# Nanobody replacements against a fungal A/B barrel protein

The target is a stress-response A/B barrel domain-containing protein from Sordariomycetes.

Target sequence: MSSRLIHRVTMFKVQGADNQAQLLAAYDKLAKEQKRHGKPYIAYLCAGRSNREDPRNKGYTLVAHTKFRTMEDMRFYDNECEAHQELKALVKGLGVEAPLTVYFDGTPIVDLTHA

Starting nanobody, numbered sequentially rather than by an antibody scheme: QVQLQESGGGLVQAGGSLRLSCAASERIENFYTMGWFRQGPGKEREFAAAIFRRLGITYYADSVKGRFTISRDNDKNTVYLQMNSLKPDDTAVYYCAANKKLYAFSSEFAPKIDYWGQGTQVTVSS

Modelled complex:
Amino acid sequence: MSSRLIHRVTMFKVQGADNQAQLLAAYDKLAKEQKRHGKPYIAYLCAGRSNREDPRNKGYTLVAHTKFRTMEDMRFYDNECEAHQELKALVKGLGVEAPLTVYFDGTPIVDLTHA
Amino acid sequence: QVQLQESGGGLVQAGGSLRLSCAASERIENFYTMGWFRQGPGKEREFAAAIFRRLGITYYADSVKGRFTISRDNDKNTVYLQMNSLKPDDTAVYYCAANKKLYAFSSEFAPKIDYWGQGTQVTVSS
Repeated sequence: MSSRLIHRVTMFKVQGADNQAQLLAAYDKLAKEQKRHGKPYIAYLCAGRSNREDPRNKGYTLVAHTKFRTMEDMRFYDNECEAHQELKALVKGLGVEAPLTVYFDGTPIVDLTHA
Repeated sequence: QVQLQESGGGLVQAGGSLRLSCAASERIENFYTMGWFRQGPGKEREFAAAIFRRLGITYYADSVKGRFTISRDNDKNTVYLQMNSLKPDDTAVYYCAANKKLYAFSSEFAPKIDYWGQGTQVTVSS
């Protein structure tokens, strides 16, 4: 049975290269420590700095893209995942106000990364 | 009953260093967050430093960032505060704090500390 993933993109206005590096390091740790019922549950995680020269970035400096197999996993990410709660506390401590978060479900239309 | 016991306070000259310790009566992995607050003469108790258990992220008040380092030793059930480049304004009673619920350490959440130590005096002379 083919399943659709829930895509989630969170964008941050994190100022300063050192703060951005700290948040990226926190995402690396999140990837290693995220668990639900003792097992990794985030199907995909990628984080990176936005390109500063793109005039369309609207001040967003760092982006995280996650994918979840179910809405239940994404709700766990938001409400119960200890590693994610620590990352959110870091974000608040860096002075980043409400980040922009969107999510959608979808199937890759084109995926050449495994060719 | 959770008990937090601070040690390592004392008198030190400006520019000097001290290391504070906080020994917990249970495993420190049982706390989501451990940290340090301080209360200077005539001031309210204020946040200084924290460490989160899962990712080990550390967080500091602006007034101590770059000079203080929080760390932990799970085998000894102890959290440390290394204080370098001390200033007279760092004079305070330093309190160990711990939470069994995950809260961000910000001014909006500081009143929700679950457990406090009795405090240890740090005095920095000029």

All structures and outcomes here are computed predictions, untested by experiment.

## L55E

Problem: The claim is that L55E, in CDR2, gives a better predicted binder than the parent sequence. Agree or disagree?

Solution: Disagree; it is predicted to bind worse. L55 rests against the target's K29, E33, A83 and E86, whereas the mutant has no reliable pose. Glutamate probably suffers beside two acidic residues.

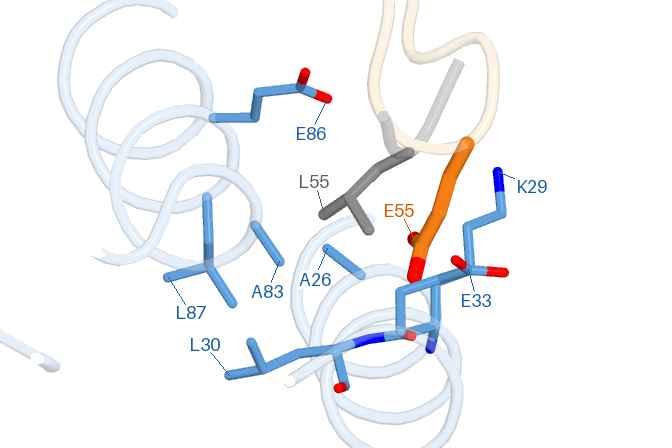
L55E overlaid on the parent's pose near target K29, E33 and E86, with the old side chain gray, the new orange and target residues blue. These views use one predicted model apiece and draw its polar contacts as dashes; some don't hold up in repeat predictions, and the text doesn't count them.

## L55H

Problem: Is predicted binding preserved, improved or reduced following L55H?

Solution: Reduced. No convincing placement emerges for this mutant. A polar ring may be a poor substitute for leucine against the target's A83 and the hydrocarbon stems of its charged neighbors.

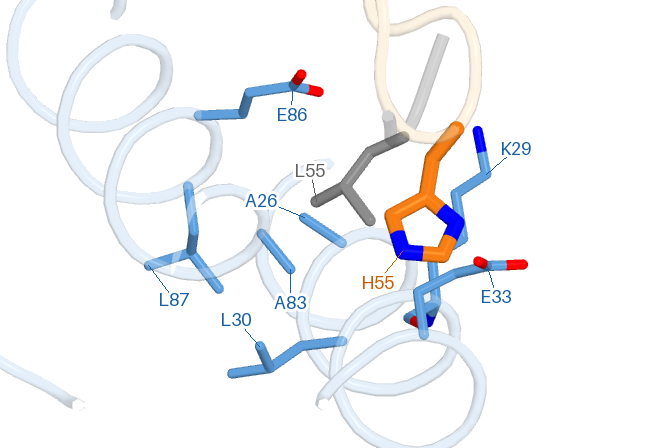
L55H overlaid on the parent's pose near target K29, E33, A83 and E86.

## F52V

Problem: Is any binding penalty expected from F52V, in CDR2?

Solution: Yes, a penalty. F52 lies against the target's E86 and A89, and with valine the pose is uncertain. The shorter side chain probably cannot cover that stretch of helix.

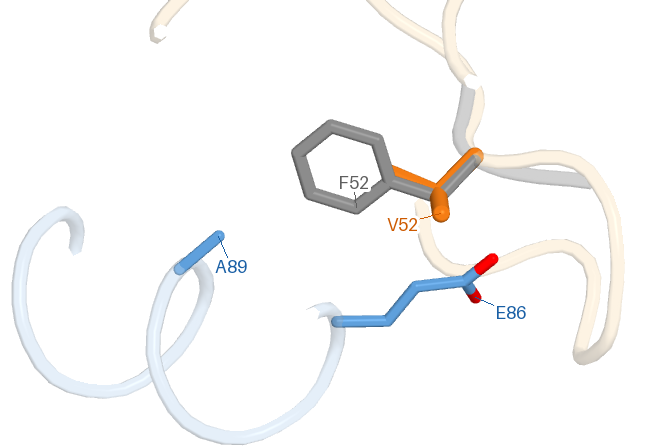
F52V overlaid on the parent's pose beside target E86 and A89.

## I57T

Problem: Is modelled binding lower or higher after I57T, in CDR2?

Solution: Lower. I57 makes a hydrophobic contact with the target's L90, while the mutant finds no dependable pose. Smaller and more polar, threonine likely makes a poorer partner for leucine.

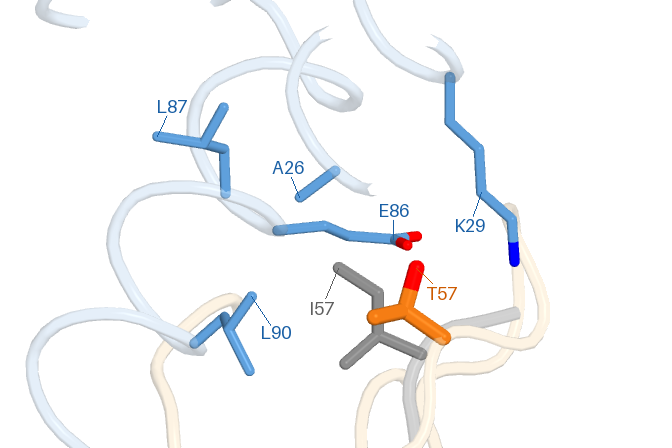
I57T with target A26, E86 and L90.

## F52D

Problem: What does F52D do to predicted affinity?

Solution: It lowers it. As with valine, the placement is unreliable. Aspartate removes the ring that covers the target's E86 and A89, and its charge may also repel E86.

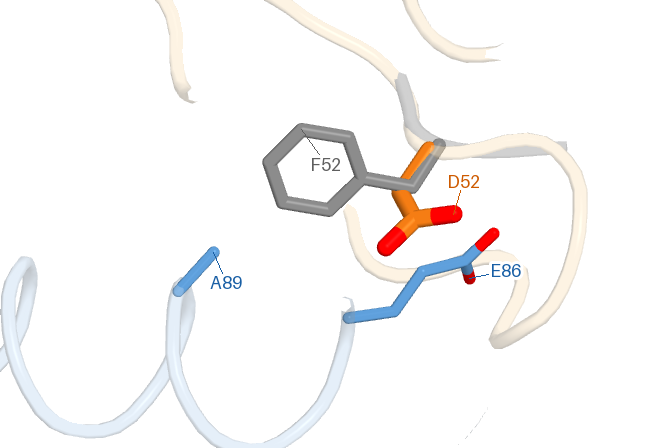
F52D overlaid on the parent's pose beside target E86 and A89.

## I57L

Problem: The claim is that I57L gives a better predicted binder than the parent sequence. Agree or disagree?

Solution: Agree; it is predicted to bind far better and becomes the parent sequence. Isoleucine packs against only the target's L90, but leucine also reaches A26 and E86. The binder's T58 gains a backbone hydrogen bond to target Q22. Leucine branches farther from the backbone than isoleucine or threonine, which may let it settle between these helical residues.

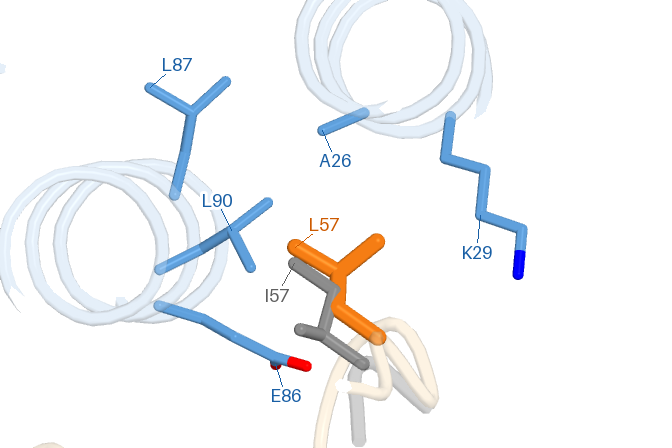
I57L with target A26, E86 and L90.

## R53M

Problem: Is predicted binding preserved, improved or reduced following R53M, in CDR2?

Solution: Greatly reduced. R53 forms a salt bridge with the target's E82, and the mutant has no trustworthy pose. Methionine is long but neutral, so the missing charge is the likely cause.

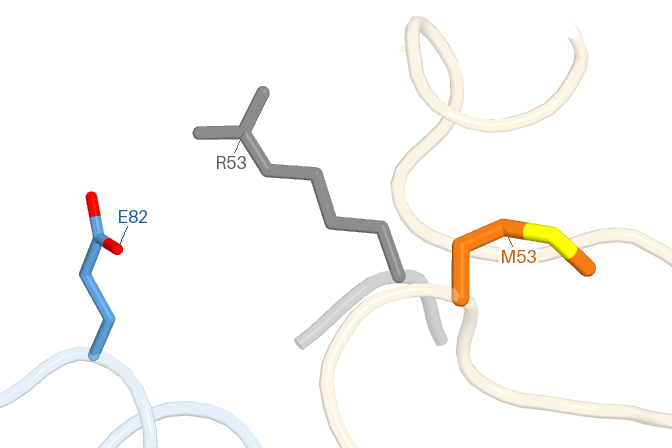
R53M beside target E82.

## G56I

Problem: Is any binding penalty expected from G56I, in CDR2?

Solution: Yes, a large one. The backbone of G56 hydrogen-bonds to the target's E86, but isoleucine leaves the pose in doubt. A bulky branch may crowd the target or distort the loop.

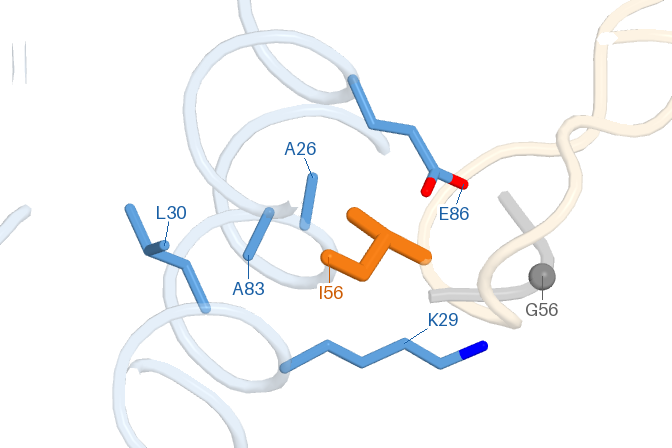
G56I overlaid on the parent's pose near target K29, L30 and E86.

## G56N

Problem: Is modelled binding lower or higher after G56N?

Solution: Much lower, again without a credible pose. Asparagine often tolerates the backbone shapes that glycine adopts, so there may simply be little room for a side chain where the loop meets the target's E86.

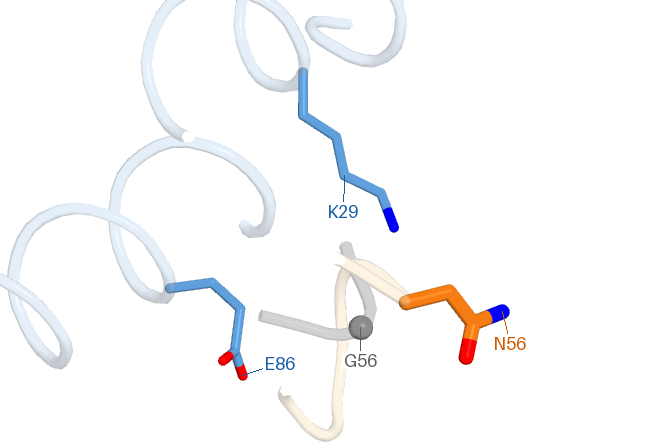
G56N beside target K29 and E86.

## R54Q

Problem: What does R54Q, in CDR2, do to predicted affinity?

Solution: It lowers it. R54 makes a salt bridge with the target's E33 and a hydrogen bond to that residue's backbone. Glutamine loses both, though it keeps touching E82 and A83 and retains the backbone bond to E86. Added packing against E86 apparently cannot replace arginine's charge and reach.

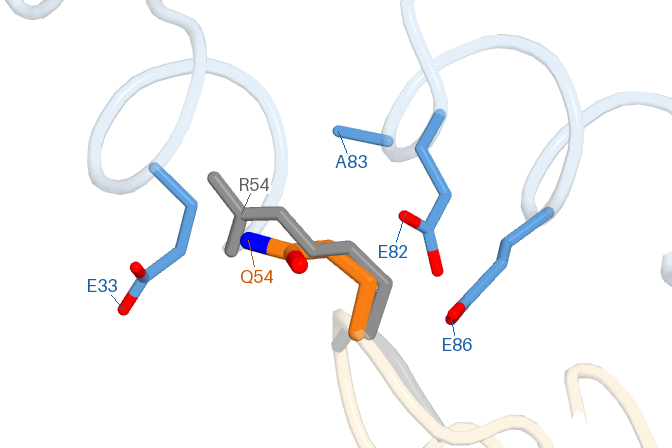
R54Q with target E33, E82, A83 and E86.

## L102V

Problem: The claim is that L102V, in CDR3, gives a better predicted binder than the parent sequence. Agree or disagree?

Solution: Disagree; it is predicted to bind worse. L102 touches the target's Q85, E86 and A89, while valine retains only Q85. Those lost contacts, with nothing gained in return, may account for the decline.

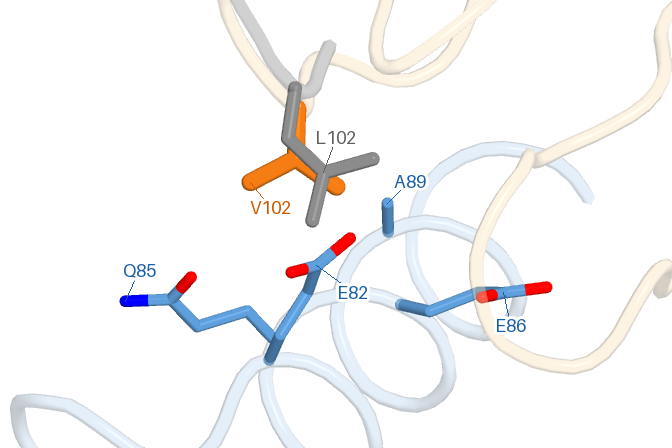
L102V with target Q85, E86 and A89.

## L55W

Problem: Is predicted binding preserved, improved or reduced following L55W?

Solution: Greatly reduced. In the parent sequence, L55 nestles among the target's K29, L30, E33, A83 and E86, with backbone hydrogen bonds to K29 and E86. Tryptophan yields no reliable pose and is probably too large for this niche.

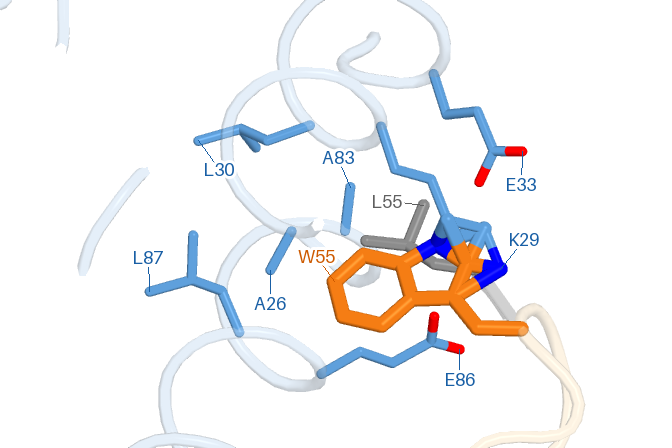
L55W with target K29, L30, E33, A83 and E86.

## R54H

Problem: Is any binding penalty expected from R54H?

Solution: Yes, a penalty. Like glutamine, histidine sits against the target's E82, A83 and E86 but gives up both bonds to E33. Shorter and mostly neutral, it supports the inference that this position needs a long, positive side chain.

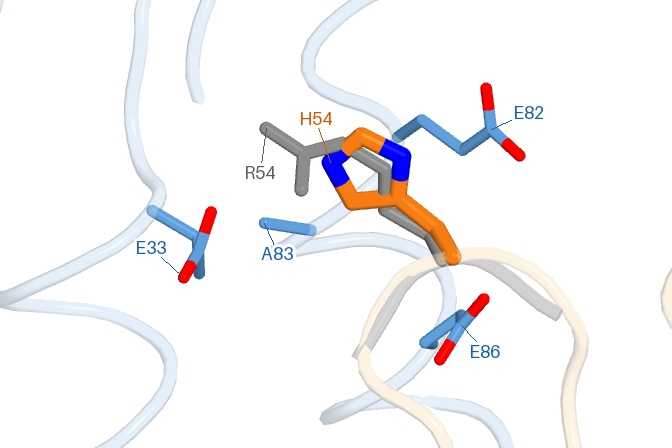
R54H with target E33, E82, A83 and E86.

## Y103Q

Problem: Is modelled binding lower or higher after Y103Q, in CDR3?

Solution: Higher, and this mutant becomes the parent sequence. Neither tyrosine nor glutamine consistently touches the target, so the contacts do not explain the gain.

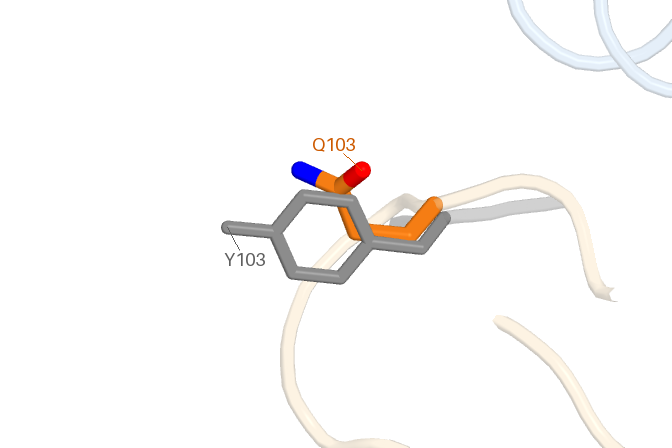
Y103Q, with no target residue near enough to be drawn.

## L102T

Problem: What does L102T do to predicted affinity?

Solution: It raises it, and the replacement is kept. Threonine loses the target's A89 but holds Q85 and, unlike valine, E86. Contacts with E86 also shift along CDR2: the binder's R53 gains a backbone hydrogen bond and R54 gains packing, while L55 loses packing and G56 and L57 lose backbone bonds. Since valine is similar in size, threonine's hydroxyl may be what suits this polar patch.

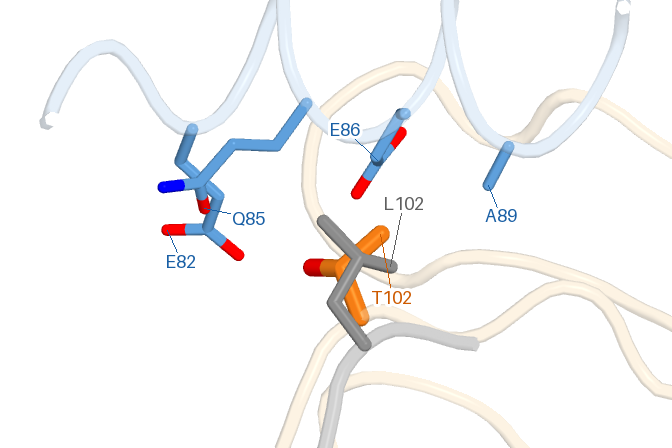
L102T with target Q85, E86 and A89.

## The resulting design

The best design carries I57L/L102T/Y103Q. It is predicted to bind far better than the starting nanobody, with a confidently modelled interface.

Final sequence: QVQLQESGGGLVQAGGSLRLSCAASERIENFYTMGWFRQGPGKEREFAAAIFRRLGLTYYADSVKGRFTISRDNDKNTVYLQMNSLKPDDTAVYYCAANKKTQAFSSEFAPKIDYWGQGTQVTVSS

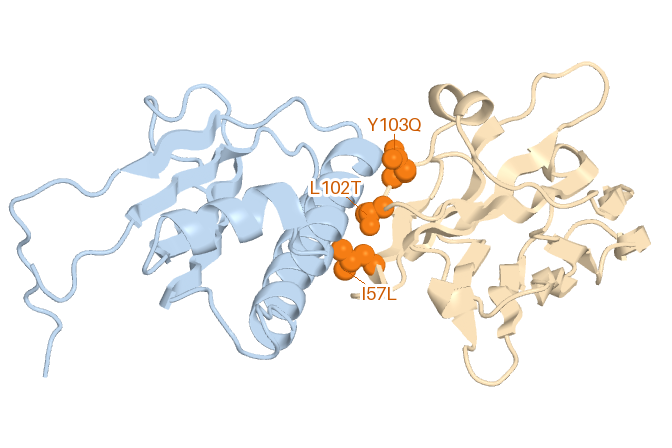
The whole final complex, with the target pale blue, the binder pale orange and the replaced side chains as orange spheres.

## What this target wants

The predictions favor a binder whose CDR2 lies against the target's helices, with the backbone of binder residues 53 to 55 hydrogen-bonding to target E86. They favor arginine at 53 and 54, pairing with target E82 and E33 respectively. Nonpolar side chains supply the packing: F52 against target E86, A89 and L90; L55 among K29, L30, E33 and A83; and L57 against A26, E86 and L90.

In CDR3, the predictions prefer threonine at 102, beside target Q85 and E86, and glutamine over tyrosine at 103, for reasons that remain unclear. The binder's Y32, T58, Y59 and A104 also touch the target, but their preferences are untested.

The modelled results argue against shrinking F52, neutralizing either arginine, placing acidic or ring-shaped side chains at 55, adding a side chain at 56, or using threonine at 57 or valine at 102.